# Exploring a nanobody interface with a PIN domain nuclease

The target is a PIN domain nuclease from the TACK group of archaea, and the sequence here may be one domain of the protein.

Target sequence: MKRVVSDASVVVKWFIQEEYSDKALKLRDMHVNGEIYVTAPELLPFEVLNALKYSGLFSLEELKMASISLSSYGIELHSLKGKLAEKALEIAVERDITVYDAAYIALAQELNTILYTADRRLIRKIGKEYSEIVLHISKIP

The site is largely helical, with some loop residues, and mixes nonpolar side chains with polar and charged ones. The binder is a nanobody (VHH), whose variable loops are called CDR1, CDR2 and CDR3.

Starting nanobody: QVQLQESGGGLVQAGGSLRLSCAASGSVSRNDPRGWYRQAPGKQREFVAISVLNLILYAGSVKGRFTISRDNAKNTVYLQMNSLEPEDTAVYYCNVFKWARIYWGQGTQVTVSA

This is the structural model for those sequences.
Amino acid sequence: MKRVVSDASVVVKWFIQEEYSDKALKLRDMHVNGEIYVTAPELLPFEVLNALKYSGLFSLEELKMASISLSSYGIELHSLKGKLAEKALEIAVERDITVYDAAYIALAQELNTILYTADRRLIRKIGKEYSEIVLHISKIP
Amino acid sequence: QVQLQESGGGLVQAGGSLRLSCAASGSVSRNDPRGWYRQAPGKQREFVAISVLNLILYAGSVKGRFTISRDNAKNTVYLQMNSLEPEDTAVYYCNVFKWARIYWGQGTQVTVSA
Repeated sequence: MKRVVSDASVVVKWFIQEEYSDKALKLRDMHVNGEIYVTAPELLPFEVLNALKYSGLFSLEELKMASISLSSYGIELHSLKGKLAEKALEIAVERDITVYDAAYIALAQELNTILYTADRRLIRKIGKEYSEIVLHISKIP
Repeated sequence: QVQLQESGGGLVQAGGSLRLSCAASGSVSRNDPRGWYRQAPGKQREFVAISVLNLILYAGSVKGRFTISRDNAKNTVYLQMNSLEPEDTAVYYCNVFKWARIYWGQGTQVTVSA
């Protein structure tokens, strides 16, 4: 079972129908079907629920439903500590990006896999040396 | 897009049982949370039970008495209600959560007489 990393920009598209939701749902379905295993830093649920709240699209009841749904997927969450934290700090300082964004990239490096993101600004900021690790969600097969 | 139809409500004496059904039309998958809520006269709609993938949750007031289950092939969710009490009297609504929206059925009346 191949692990991949996904960030909130992709996982939000499991709940809000917008550009690239078809690709984001493909990733979700592959995870549920056991074809891949989605992983992320433990920050992911915070970022997803915060984004849903601030979208203005969800009532409180709908946010509670989204939280239940998100937890039901069983995404493998990694704590930002030890070697992973050191990697994240190196990337954040080297590329002048947030530790939040760097944590996702560091996890992908640690697991020797790909981070799928819908955040084109992150892709531009991280640069070409990460182009084989950090891919836009549209590139999912 | 998603339409829901409840059935199985009715009048029952305290201590009795009922089984509610909720058939969905349209595109609904096992990834979409399916739930039951209820609304007694003069009260707000309240949570009863929800099922999504391997996760099942119940309101404390019905835990141990009610059981939610799904038949994904029939696109139907069920609520088995045992040991009914007069306080369970309400209109019962099923729902599904999909694309930031909760879709509601029209409701089925459950009346529990003393």

Every structure and outcome here is computed, and none comes from a measurement. Numbering runs sequentially along each chain and follows no antibody scheme. Each design is compared with the reference, meaning the best design so far. Residues belong to the nanobody unless identified as the target's.

## 1. What does A100L do in CDR3?

A100L is strongly disfavored by the calculation, so the starting nanobody remains the reference. Ala100 rests against target Phe58 and forms a backbone-to-backbone hydrogen bond with target Phe15. With leucine, no reliable complex emerges. The loop probably runs too close to the target to fit the larger side chain.

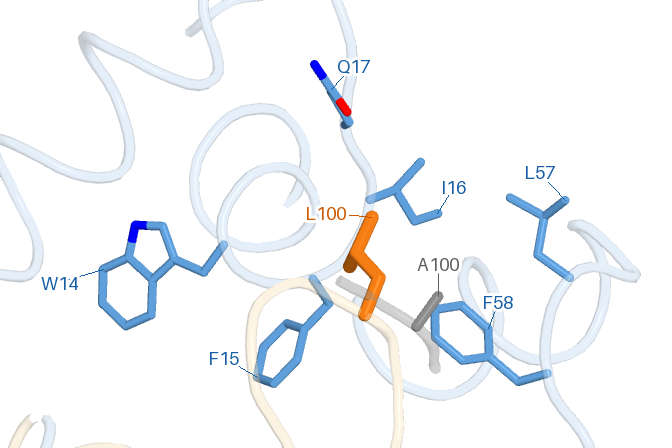
A100L is shown with the old side chain in gray, the new one in orange, and target residues, including Phe15 and Phe58, in blue. Throughout, dashed lines are the polar contacts of just the one model drawn; the description keeps to bonds found in a majority of the models.

## 2. How does F97L fare?

This CDR3 mutation ranks higher and becomes the reference. Phe97 touches target Phe58, Glu62, Met65 and Ala66, and leucine keeps all but Phe58. Elsewhere, Val52 gains contact with target Ile68, and Asn95 with target Met65. A smaller side chain that is still hydrophobic may let the nanobody settle better against this helix.

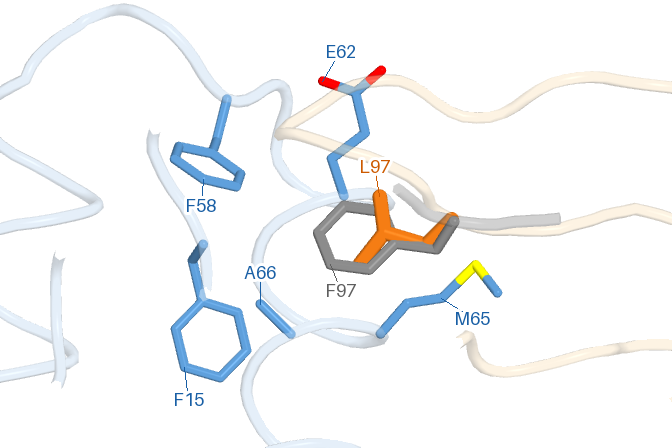
F97L is shown beside target Phe15, Phe58, Glu62, Met65 and Ala66.

## 3. What happens when L53W and L55I are combined in CDR2?

The pair ranks far lower and is dropped. Leu53 lies against target Val32, Ser72 and Tyr73, whereas tryptophan keeps only Val32, adding a hydrogen bond to its backbone. Ile55 retains target Ser72 but loses Ile68, and framework Tyr37 loses its hydrogen bond to target Glu61. New polar links from CDR1 apparently cannot make up for these losses.

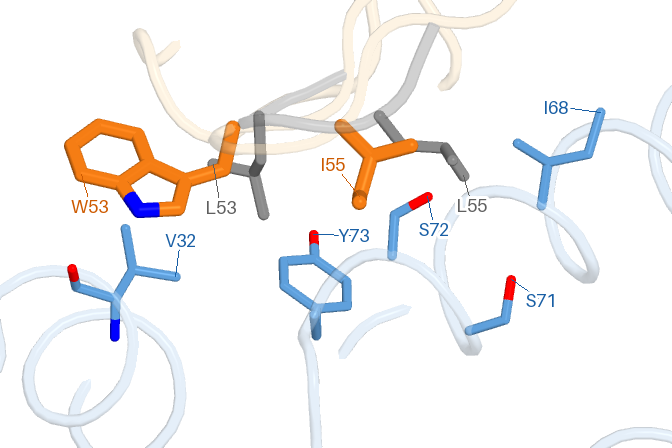
L53W and L55I appear with target Val32, Ile68, Ser72 and Tyr73.

## 4. What is the effect of L55F with A100D?

Together they are predicted to be very damaging, and the reference stands. There, Leu55 meets target Ile68 and Ser72, and Ala100 meets target Phe58. The variant cannot be placed with confidence. Extra bulk in CDR2 or a negative charge beside an aromatic ring could be responsible.

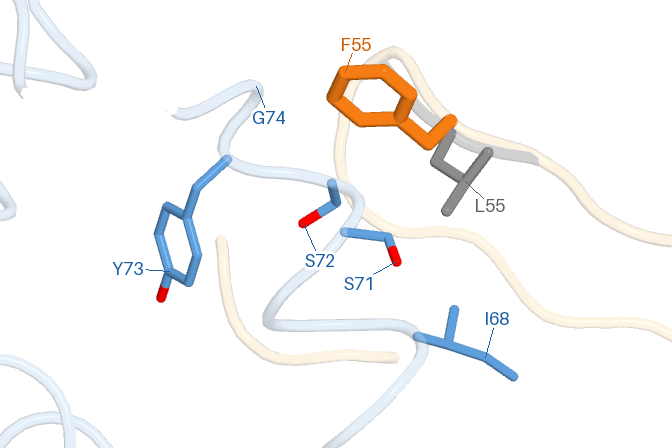
L55F is laid onto the earlier design's pose, near target Ile68, Ser71, Ser72 and Tyr73.

## 5. Where does a design with V52N and I102F rank?

It ranks lower and is not kept. Val52 in CDR2 contacts target Ile68, Ser69 and Ser72, while the polar asparagine hydrogen-bonds to target Ser72 and touches Val32 and Tyr73. In CDR3, Phe102 reaches target Phe58 but gives up target Glu61 and the backbone hydrogen bond to target Glu62. The nanobody also shifts, which suggests that the new side chains fit the earlier arrangement poorly.

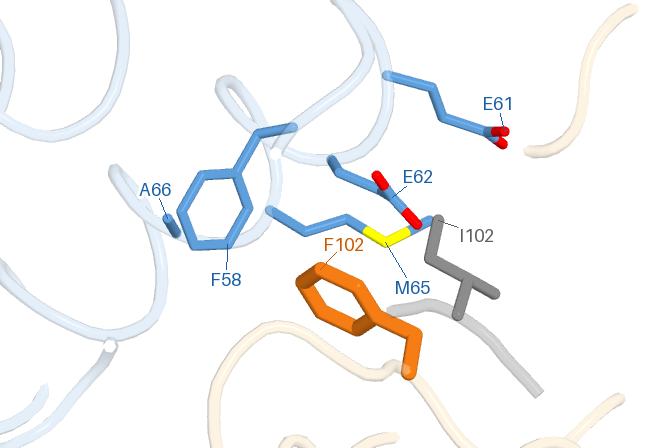
I102F is drawn with target Phe58, Glu61, Glu62 and Met65.

## 6. What follows from P33S and I50V?

The calculation heavily disfavors this pair, leaving the reference unchanged. Pro33 in CDR1 sits on target Ser69, and Ile50 in CDR2 covers target Met65 and Ile68. The variant has no dependable pose. Serine may loosen the loop and valine may leave a gap, but their effects cannot be separated.

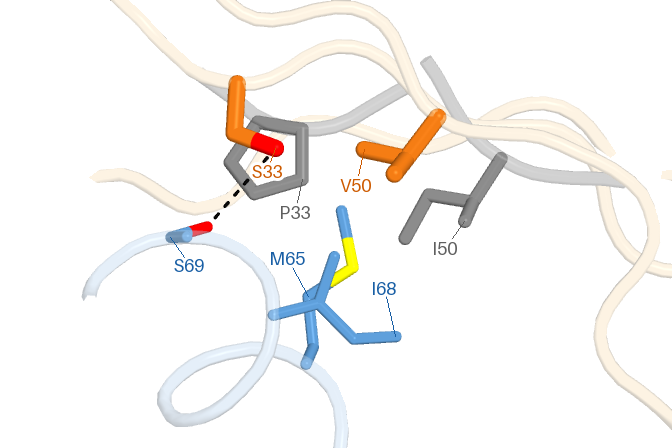
P33S and I50V are shown near target Met65, Ile68 and Ser69.

## 7. How do V52H and L57W affect the design?

These CDR2 mutations rank far below the reference and are discarded. His52 forms hydrogen bonds with target Ser69 and Ser72 but loses valine's contact with target Ile68. Leu57 also touches that isoleucine, whereas Trp57 finds no lasting partner. Uncovering this hydrophobic residue plausibly costs more than the hydrogen bonds return.

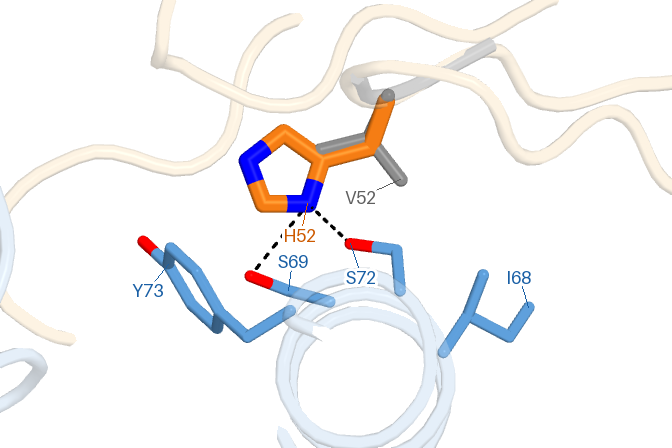
V52H appears beside target Ile68, Ser69, Ser72 and Tyr73.

## 8. What about P33W with L55H?

This combination is predicted to be severely damaging and is set aside. The reference places Pro33 on target Ser69 and Leu55 on target Ile68 and Ser72, but the variant yields no trustworthy complex. Tryptophan may crowd the helix, and histidine may be too polar to replace leucine.

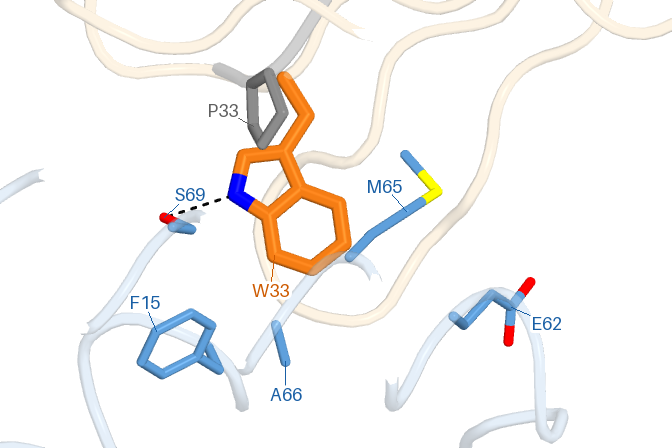
P33W is shown with target Phe15, Glu62, Met65, Ala66 and Ser69.

## 9. What do R30K and N31F change in CDR1?

The pair is predicted to be advantageous and joins F97L in the reference. Position 30 only grazes target Val32 and Asn33 with either side chain. Asn31 contacts just target Arg28, whereas Phe31 spreads across target Arg28, Asp29, Val32 and Tyr73. Leu55 also gains target Ser71. The ring's broad packing is a plausible explanation, although neither mutation is tested alone.

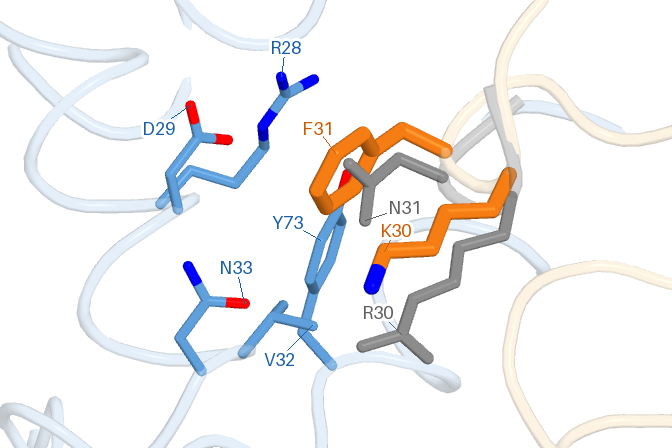
R30K and N31F are drawn with target Arg28, Asp29, Val32, Asn33 and Tyr73.

## 10. How does R101K compare with the reference?

R101K is predicted to be tolerated, ranking about the same, and the reference keeps Arg101. Either side chain at this CDR3 position merely brushes target Glu62. Both are positively charged, which may explain why the exchange matters so little.

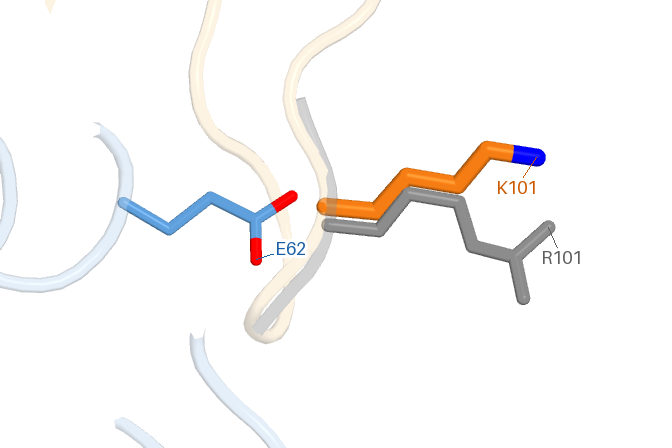
R101K is shown next to target Glu62.

## 11. What comes of pairing F31H with L97F?

The design ranks much lower, so neither mutation stays. His31 hydrogen-bonds to target Asp29 and keeps Arg28 and Val32, but loses target Tyr73. Phe97 regains target Phe58, while Val52 loses target Ile68. This agrees with the preference for leucine in design 2, though the histidine's share is unknown.

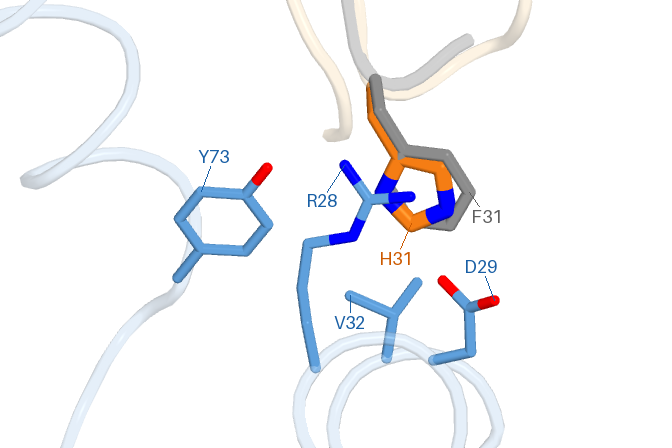
F31H appears among target Arg28, Asp29, Val32 and Tyr73.

## 12. How do N95M and I102T fare in CDR3?

They are strongly disfavored and are not carried forward. Met95 touches target Met65, as asparagine does. Thr102 keeps the backbone hydrogen bond to target Glu62 and adds a side-chain bond, but loses target Glu61 and Met65. Leu97 also loses target Ala66. The shorter, polar threonine may cover the helix too poorly, although methionine could contribute too.

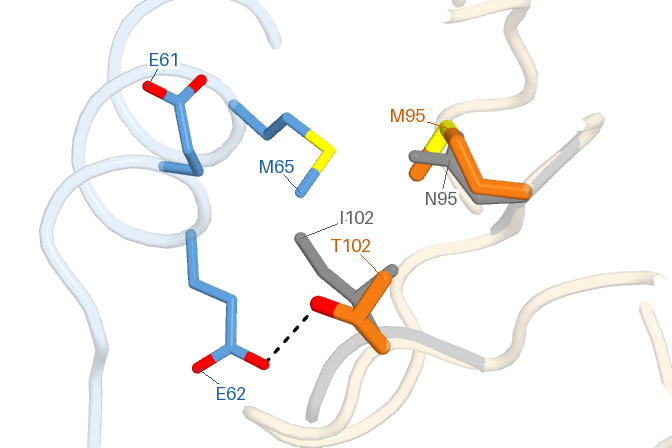
N95M and I102T are shown with target Glu61, Glu62 and Met65.

## 13. What does I102L do on its own?

I102L ranks lower, and isoleucine stays. Leucine preserves the contacts with target Glu61, Glu62 and Met65, including the backbone hydrogen bond. Only the contact between Leu55 and target Ser71 disappears, so the contacts explain little. Isoleucine's branching close to the backbone may suit this spot better.

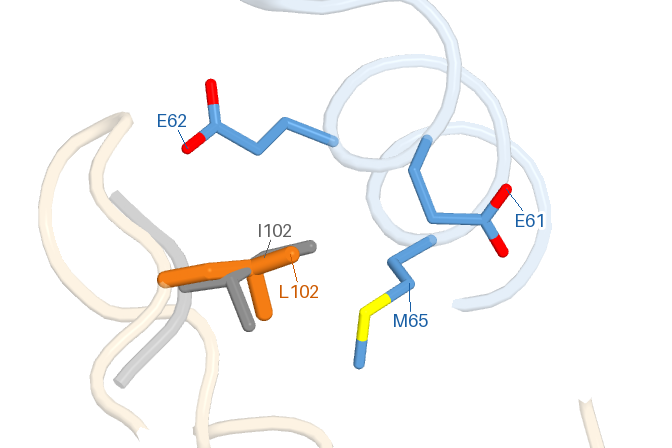
I102L is drawn beside target Glu61, Glu62 and Met65.

## 14. What is predicted for L55P with L97F?

The pair is predicted to be highly damaging, and the reference holds. Pro55 keeps target Ser72 but trades Ile68 and Ser71 for Tyr73. Phe97 gains target Phe15 and Phe58 but leaves Glu62. The nanobody moves, and Tyr37 separates from target Glu61. Proline's constrained backbone may reshape CDR2, adding to the cost of restoring Phe97.

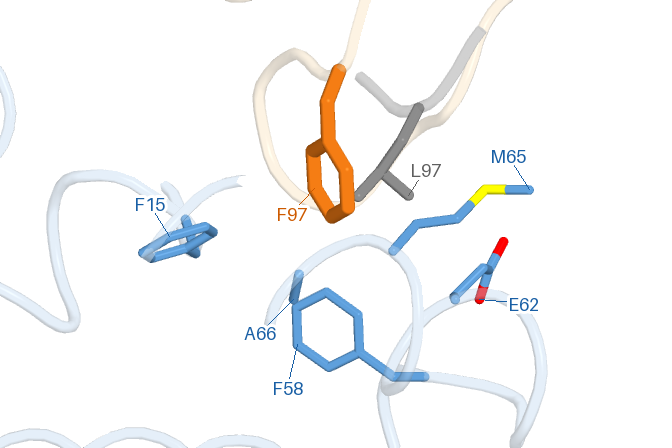
L97F is shown with target Phe15, Phe58, Glu62, Met65 and Ala66.

## 15. Where do N95L and A100K place the design?

They place it far lower in the ranking, and both are dropped. In the reference, Asn95 meets target Met65 and Ala100 meets target Phe58, but the variant's position is too uncertain to assign contacts. A long, charged lysine may overfill position 100, as leucine seems to, though N95L could also matter.

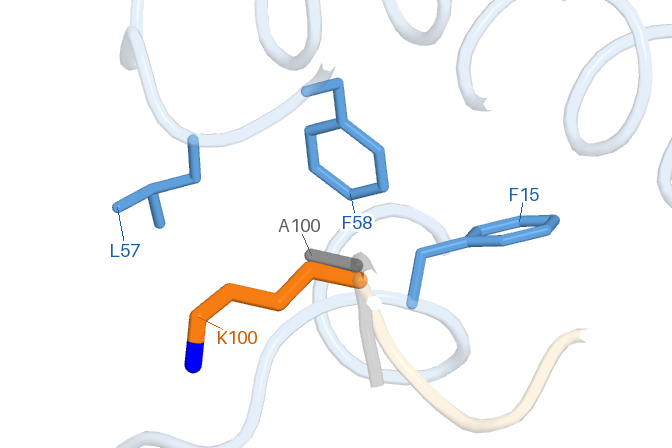
A100K appears near target Phe15, Leu57 and Phe58.

## 16. What is the effect of N95Y alone?

The calculation strongly disfavors N95Y, so Asn95 remains. Tyrosine still touches target Met65, which Tyr37 now reaches as well, while Leu55 loses target Ser71. These modest changes do not explain so large a drop, though crowding by the ring is possible.

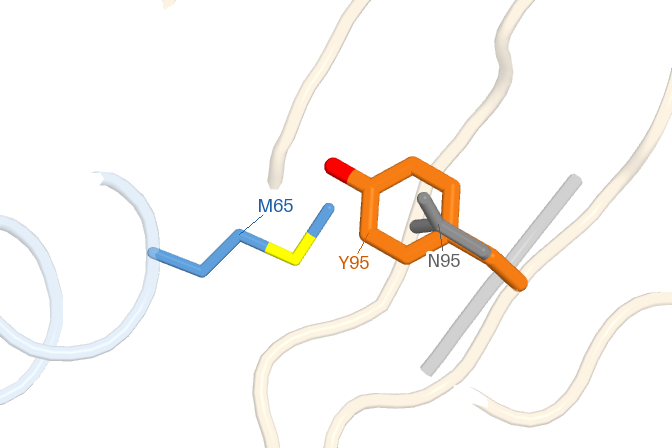
N95Y is shown beside target Met65.

## 17. What happens with K98Y and A100S?

This CDR3 pair is favored by the calculation and enters the reference. Neither Lys98 nor Tyr98 has a persistent target contact, and Ser100 rests on target Phe58 as alanine does. Between them, Trp99 gains contact with target Trp14. The loop may adjust subtly, but neither mutation can be credited separately.

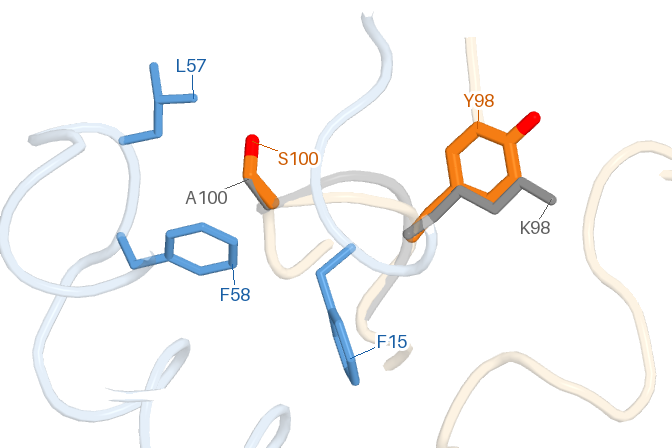
K98Y and A100S are drawn with target Phe15, Leu57 and Phe58.

## 18. How does S100P rank?

S100P ranks far lower, and serine is retained. Proline still touches target Phe58, and Trp99 gains target Phe58, Ala66 and Ser69. However, Phe31 loses target Asp29, Pro33 loses target Ser69, and Tyr37 no longer hydrogen-bonds to target Glu61. Proline is rigid and lacks a backbone NH, so it may redirect CDR3 at the expense of other contacts.

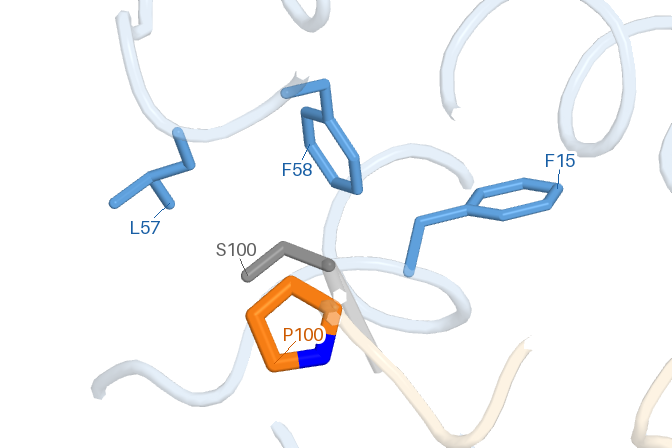
S100P is shown near target Phe15, Leu57 and Phe58.

## Which design ranks highest overall?

Design 17 does, and it ranks far above the starting nanobody. It carries R30K, N31F, F97L, K98Y and A100S, and its interface is predicted with confidence.

Final nanobody: QVQLQESGGGLVQAGGSLRLSCAASGSVSKFDPRGWYRQAPGKQREFVAISVLNLILYAGSVKGRFTISRDNAKNTVYLQMNSLEPEDTAVYYCNVLYWSRIYWGQGTQVTVSA

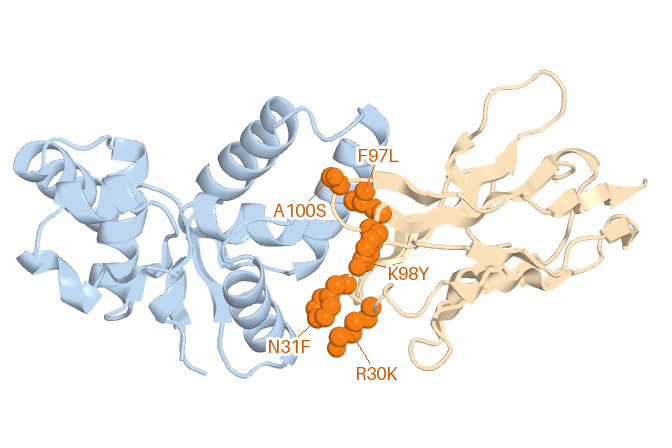
The final complex is shown with the target in pale blue, the nanobody in pale orange, and side chains that differ from the start as orange spheres.

## What does this target want from a binder?

The predictions favor aliphatic side chains along the target helix that carries Glu62, Met65 and Ile68. Single mutations give the clearest evidence: leucine is preferred to phenylalanine at 97, isoleucine to leucine at 102, and the compact, polar asparagine to tyrosine at 95. Ile50, Val52 and Leu57 cover target Ile68, while Pro33, Leu53 and Leu55 extend the packing toward target Ser69, Ser72 and Tyr73. These positions are changed only in pairs, so their individual needs are less certain.

Aromatic rings suit other parts of the modelled site, with Phe31 against target Arg28 and Val32, and Trp99 against target Trp14 through Gln17. Tyr37 and the Ile102 backbone supply hydrogen bonds to target Glu61 and Glu62, respectively. Trp99 and Tyr37 are never mutated, so their importance is inferred from contacts alone.

At position 100, the calculation favors a small residue, alanine or serine, and disfavors the designs carrying leucine, proline or a charge. It also disfavors every design that puts an aromatic ring into CDR2, as well as those that gain hydrogen bonds while giving up hydrophobic packing.